# Nanobody substitutions against a Corynebacterium acetyltransferase

The target is a GNAT family acetyltransferase from Corynebacterium.

Target sequence: MLETLWPPSTLQIRAGGLRIVAITDEHLPHVCTITFADIYGDTIPDHAFTWLFTSTPVAAAQFRWSNRANMSSKKWSLDLAAFNEHTGEFIGAIDLRATNFATTRCISTGSWVLHKHQGRGYGTTIRRAICEYGLVTLGATVMQTVWIAGNHASAAVSAKVGYRVVESVTAPAGPNGTPLPAVLAELRRDDYTPNPDVVITGHTPSLHEFLTGERPGPAPSE

Starting nanobody, numbered sequentially along the chain: EVQLVESGGRLVRTGGSLRLSCAASGLIFGNSDMSWFRQAPGKEREVVADISDTGDNTWHADFVKGRFTISRDNAKNTVYLQMNSLKPEDTAVYYCARIIKTIVIIAIHWGQGTQVTVSS

Predicted structure:
Amino acid sequence: MLETLWPPSTLQIRAGGLRIVAITDEHLPHVCTITFADIYGDTIPDHAFTWLFTSTPVAAAQFRWSNRANMSSKKWSLDLAAFNEHTGEFIGAIDLRATNFATTRCISTGSWVLHKHQGRGYGTTIRRAICEYGLVTLGATVMQTVWIAGNHASAAVSAKVGYRVVESVTAPAGPNGTPLPAVLAELRRDDYTPNPDVVITGHTPSLHEFLTGERPGPAPSE
Amino acid sequence: EVQLVESGGRLVRTGGSLRLSCAASGLIFGNSDMSWFRQAPGKEREVVADISDTGDNTWHADFVKGRFTISRDNAKNTVYLQMNSLKPEDTAVYYCARIIKTIVIIAIHWGQGTQVTVSS
């Protein structure tokens, strides 16, 4: 029933002991009540996400509802949550964003992992999984991401996944939104080797059309 | 080498008009909100106008409202700033900016700037 109203509801991406699913209302407490300590622990780094100091749980929920409500093949933000497949424990959040995907074939992404789960390879596992979904399943030609210069964890994850820095940018960081140097990086499909260890289920013809604007071709008769 | 390239800045007389262009080289343009900023000598860089990725929503600062119009042509990967009724106070370097958003970061990719000089 929900799958006919909102096709992402059936999507599951599994890799490395993680199960990644589209965020629905049952997931909102995990992603809308996050404090800076939940991501950074006892220390506020210079590169800390500014929204952790300005957003309220209600505003965060409204943000998530707006993203879901406004999805179309012309513009979408697909908000995902990662869970430990065996324990059900919440690990982190991911977004994939596209505008005019039929033409651009470009997906931008952001992600974070709870502080208590960092240092265990989850960031890399998540990024590999969503790059497989974007590049192979959705047919993106490029995946983009951004991190603040000095965020060595994000730089290390991106290098392991195969992103290449392509330009210098700036971004607000910390409690005051101070503009800091940041990098834009890309992983191009031409440089990507498909990863059979990523298992994608629930990517239906309706979901494919919903995100790409393309109707699935008829199955070959053989 | 991905770059935003502004053009069209020059010397014009008070009351004149000018159209600035910003084109992306090697860049996927249609998935980004775009802005024009300006910086007069000795002043902080300030936002002039914003346009959404689809072009459906625009915003203009009060000090240019009614005089400047931001627009975009995504087929050409170009954003424009039409500037009318120019004043000496509009003298500045004008910067194109591409806004890159994820759930965690809003990043700004700056162009190199184009000089606009308005003479009395």

All structures and effects on binding described here come from computation rather than experiment.

## Contacts along CDR3

The first variant combines p.Ile103Lys and p.His109Lys in the binder's CDR3, and it scores below the starting design. Originally, Ile103 rests against target Phe63 and Asp95 and makes a backbone hydrogen bond to Asp95, while His109 hydrogen-bonds to target Glu167 and touches Val169. The variant cannot be placed reliably on the target, so the lysines' contacts are unknown. A charge beside Phe63 may be costly, but either substitution could be responsible. The start remains the working design.

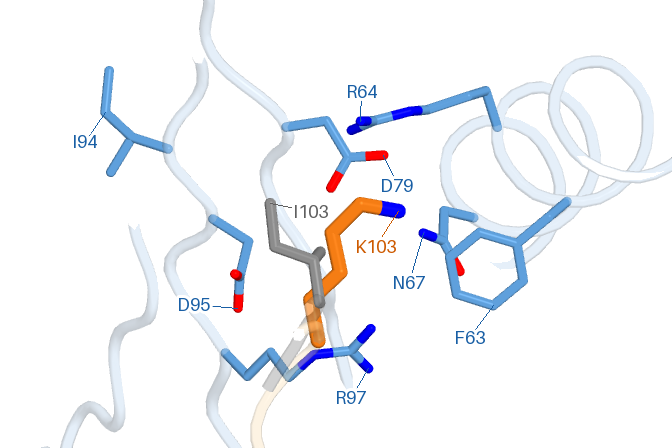
The p.Ile103Lys site, with the old side chain in gray, the new one in orange and target residues, including Phe63 and Asp95, in blue. Throughout, dashed lines are the polar contacts of just the one model drawn; the text counts only contacts that most of the models share.

With p.Val104Met and p.His109Gly, predicted affinity decreases. Binder Val104 lies against the target's aromatic Phe49 and Trp112, and the variant has no dependable pose to compare. Flexible methionine may fit these rings less well, while glycine removes the side chain that reaches target Glu167. Neither is kept.

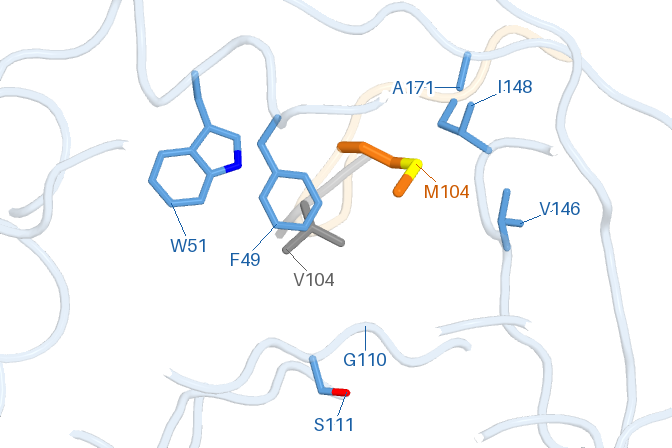
The p.Val104Met site, with target Phe49, Trp51 and Gly110.

## CDR1 and CDR2

Pairing p.Ile28Leu in CDR1 with p.Asp53Gln in CDR2 gives what is expected to be a weaker binder. In the working design, Ile28 contacts target Thr104 and Cys106, and Asp53 forms a salt bridge with target Lys75 and a hydrogen bond with Thr99. Leucine branches differently and glutamine lacks the charge. Either could matter, but the new binding geometry is uncertain, and the pair is set aside.

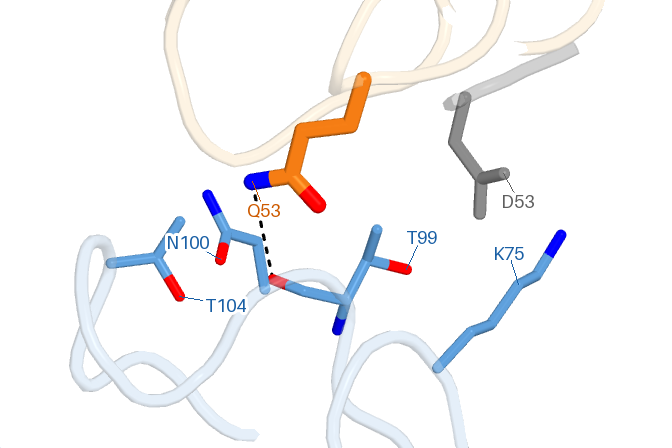
The p.Asp53Gln site, with target Lys75, Thr99 and Asn100.

## The strand edge near target Pro172

The CDR3 substitution p.Ile106Tyr leaves predicted affinity about the same. Isoleucine only grazes target Thr170, Ala171 and Pro172, whereas tyrosine settles against Pro172. Binder Ile100 gains contact with target Val146, and binder Ile105 exchanges target Phe49 for Ile148 and Ala171. These shifts appear to bring no net benefit, and Ile106 stays.

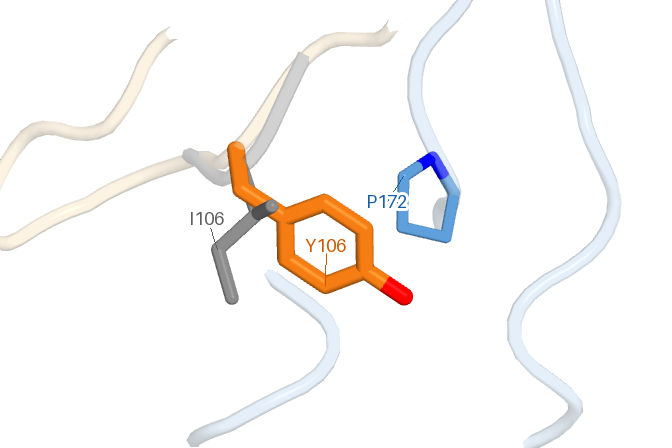
The p.Ile106Tyr site, with target Pro172.

Two positions along, p.Ile108Phe scores above the working design. Both residues make a backbone-to-backbone hydrogen bond with target Thr170, but phenylalanine also reaches target Pro172. Aromatic rings often stack favorably on proline, which plausibly explains the gain. Phe108 enters the working design.

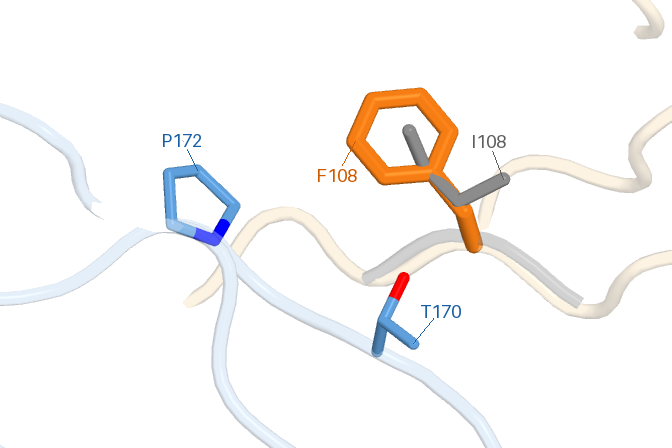
The p.Ile108Phe site, with target Thr170 and Pro172.

When CDR3 receives p.Ile100Val and p.Phe108Trp, predicted affinity decreases sharply. Binder Ile100 makes only light contact with target Val146, Val169 and Leu184, and valine is shorter still. Tryptophan may be too bulky for the place Phe108 occupies beside target Pro172. Without a reliable model of the complex, both explanations are tentative. The pair is dropped.

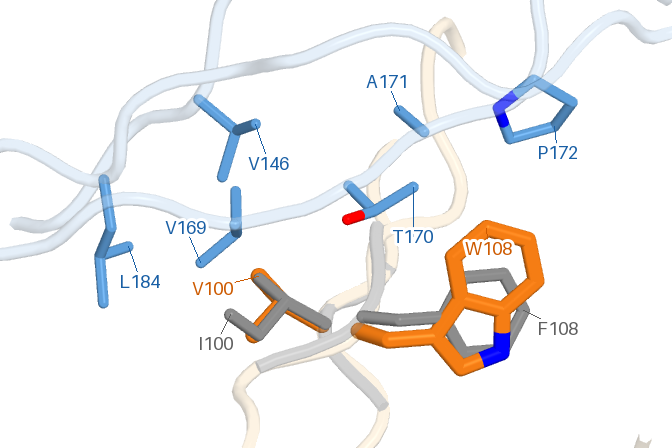
The p.Phe108Trp and p.Ile100Val sites, with target Val146, Val169, Pro172 and Leu184.

## Early CDR3 and the strand around target Ser108

A variant carrying p.Arg98Gln and p.Lys101Pro scores far below the working design. Binder Arg98, paired with target Glu167 at the start, now only brushes Gln144 and Leu184. Binder Lys101 is similarly loose against target Arg97 and Ser108. Such faint contacts do not explain the loss, and the variant's own are unresolved, although proline might distort the loop by restricting its backbone. Neither change is retained.

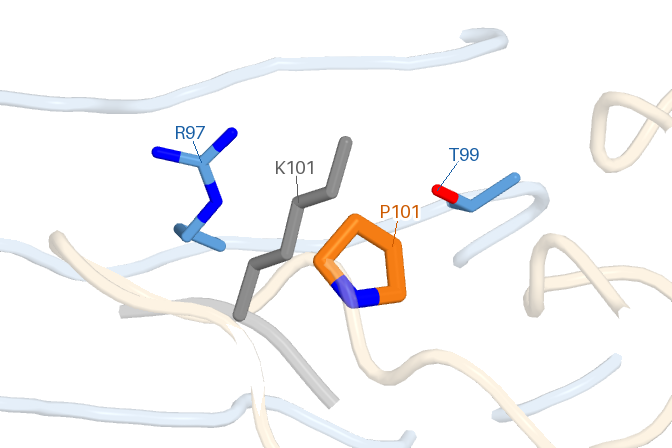
The p.Lys101Pro site, overlaid on the earlier design's pose, with target Arg97 and Thr99.

The CDR3 combination of p.Lys101Tyr and p.Ala107His is expected to be a much weaker binder. Binder Ala107 sits just within reach of target Val146, Val169, Thr170 and Ala171, so histidine may crowd that surface. No trustworthy pose emerges, however, and replacing Lys101 could also contribute. The working design stands.

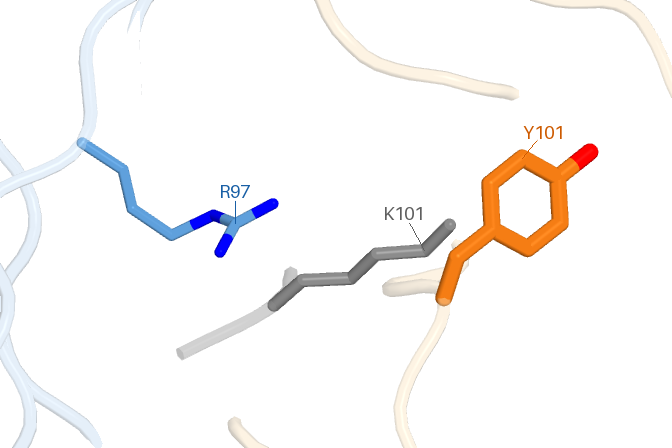
The p.Lys101Tyr site, overlaid on the earlier design's pose, with target Arg97.

On its own, p.Thr102Ser decreases predicted affinity. Binder Thr102 fits against target Thr109 and Gly110, while serine merely skims them and nearby Asp95 and Arg97. Serine keeps the hydroxyl but lacks the methyl group, suggesting that this small nonpolar group supplies useful packing. Threonine is retained.

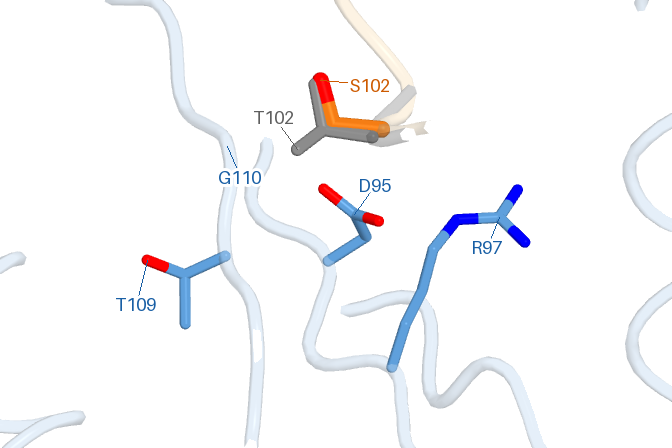
The p.Thr102Ser site, with target Asp95, Arg97, Thr109 and Gly110.

With p.Ser52Asp in CDR2 and p.Ile100Trp in CDR3, predicted affinity increases. Where isoleucine scarcely reaches the surface, tryptophan spreads across target Ser108, Gln144, Thr145, Val146 and Leu184, hydrogen-bonding to Ser108 and Gln144. Its broad ring and polar NH suit this partly polar patch. Binder Thr102, Val104 and Ile105 gain contacts with target Ser108, Gly110 and Ala171, respectively, although Ile105 loses target Phe49 and Trp147.

Binder Ser52 has no steady partner, and Asp52 only just reaches target Lys75. The contacts therefore point toward tryptophan, but this variant cannot separate the two effects. Both substitutions are carried forward.

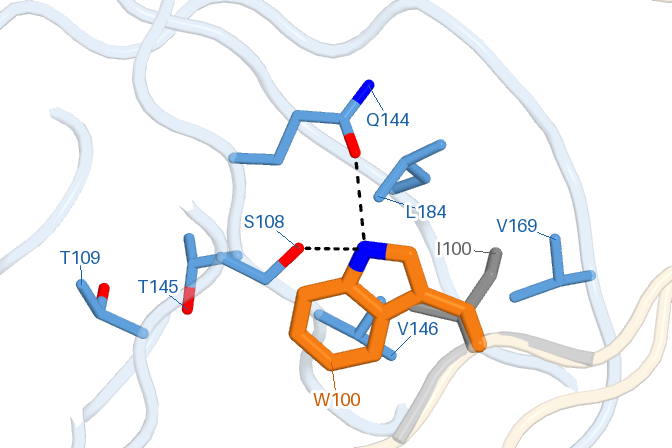
The p.Ile100Trp site, with target Ser108, Gln144, Val146 and Leu184.

## The nonpolar surface under CDR3

Introducing p.Ile106Gln and p.Ala107Gln puts the variant far below the working design. Binder Ile106 is peripheral, but Ala107 now nestles against target Val146 and Val169. A longer, polar side chain probably suits those valines poorly, though the new contacts cannot be assigned and either glutamine may contribute. Both are discarded.

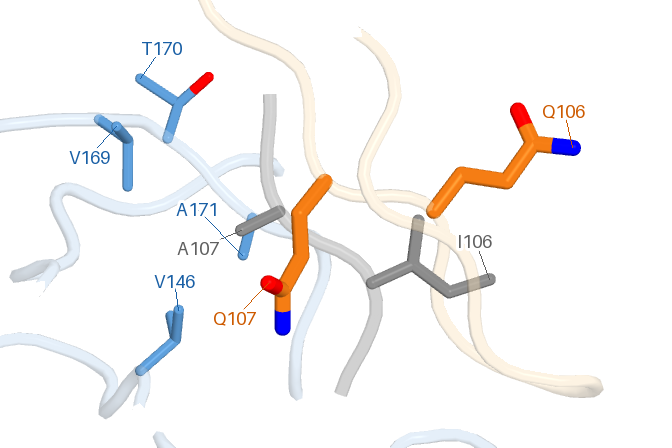
The p.Ala107Gln and p.Ile106Gln sites, with target Val146, Val169, Thr170 and Ala171.

The single substitution p.Phe108Asp causes a large decrease in predicted affinity. It removes the ring that lies on target Pro172 and leaves no well-defined binding arrangement. Aspartate could in principle keep the backbone bond to target Thr170, so lost packing and a charge beside a nonpolar surface are the likelier causes. Phe108 stays.

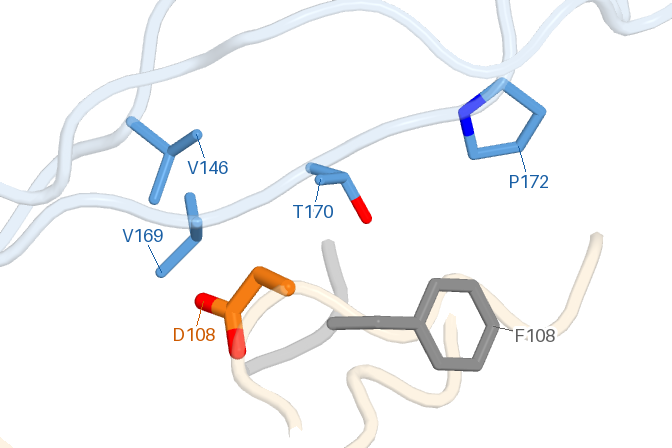
The p.Phe108Asp site, overlaid on the earlier design's pose, with target Val169, Thr170 and Pro172.

Together, p.Trp100Asn and p.Val104Trp yield what is expected to be a far weaker binder. Asn100 loses tryptophan's hydrogen bonds and keeps only glancing contact with target Gln144 and Leu184. Trp104 retains valine's target partners, Phe49, Gly110 and Trp112, and adds Trp51, Ala93 and a hydrogen bond to Asp95.

Elsewhere, binder Asp52 and Asp56 gain salt bridges to target Lys75 and Lys74, respectively. However, binder Thr102 leaves target Ser108 and Thr109, and binder Ile103 loses a backbone hydrogen bond to target Trp51. The added contacts apparently cannot offset the losses at position 100 and along the loop, and the working design is unchanged.

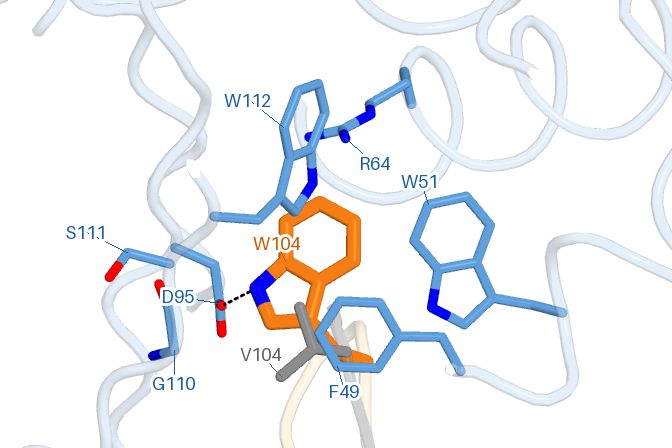
The p.Val104Trp site, with target Phe49, Trp51, Asp95 and Trp112.

## The polar contacts at target Asn100 and Glu167

The variant with p.Asp53Gly in CDR2 and p.Arg98Lys in CDR3 scores far above the working design. Position 53 gives up its salt bridge to target Lys75 and its contact with Thr99, and glycine instead makes a backbone hydrogen bond to target Asn100. Lys98 forms a salt bridge with target Glu167, replacing arginine's marginal contacts.

CDR1 also recovers contacts seen at the start: Ile28 meets target Thr104 and Cys106, and the Gly30 backbone bonds to target Asn100. Glycine may let the loops settle closer while lysine secures the base of CDR3, but their separate contributions are unknown. Both are kept.

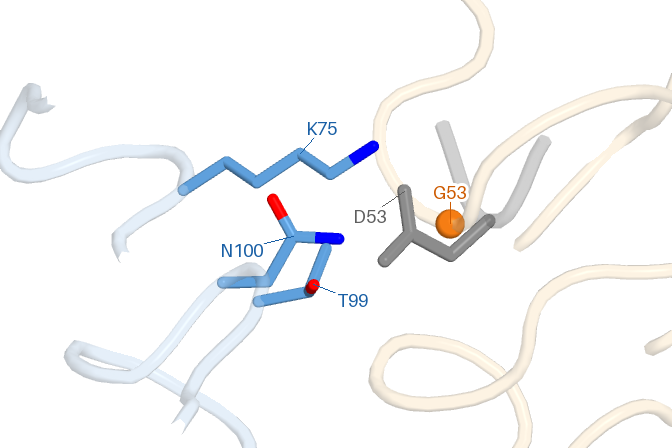
The p.Asp53Gly site, with target Lys75, Thr99 and Asn100.

## The whole interface

The best design carries p.Ser52Asp, p.Asp53Gly, p.Arg98Lys, p.Ile100Trp and p.Ile108Phe. It scores far above the start, and its interface is predicted with confidence.

Final sequence: EVQLVESGGRLVRTGGSLRLSCAASGLIFGNSDMSWFRQAPGKEREVVADIDGTGDNTWHADFVKGRFTISRDNAKNTVYLQMNSLKPEDTAVYYCAKIWKTIVIIAFHWGQGTQVTVSS

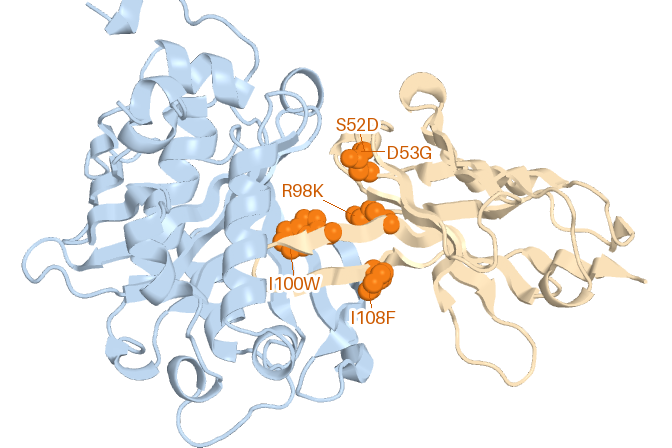
The final complex, with the target in pale blue, the binder in pale orange and side chains that differ from the start as orange spheres.

The predictions favor an interface carried mainly by CDR3. Binder Trp100 covers the patch around target Ser108 and Gln144, Thr102 fits against target Thr109 and Gly110, and Phe108 lies on target Pro172 while bonding to the Thr170 backbone. Between them, aliphatic Ile103, Val104 and Ile105 and small Ala107 meet largely nonpolar surfaces.

Around this core, the favored contacts are mostly polar. Binder Lys98 and His109 engage target Glu167, acidic Asp52 and Asp56 pair with target Lys75 and Lys74, and the backbones of binder Gly30 and Gly53 bond to target Asn100.

The predictions argue most directly against aspartate at binder position 108 and serine at 102, while tyrosine at 106 offers no clear advantage. With less certainty, because the changes come in pairs, they also disfavor a small residue at 100, replacing Lys101 or His109, a charge at 103, and added bulk at 104 or 107.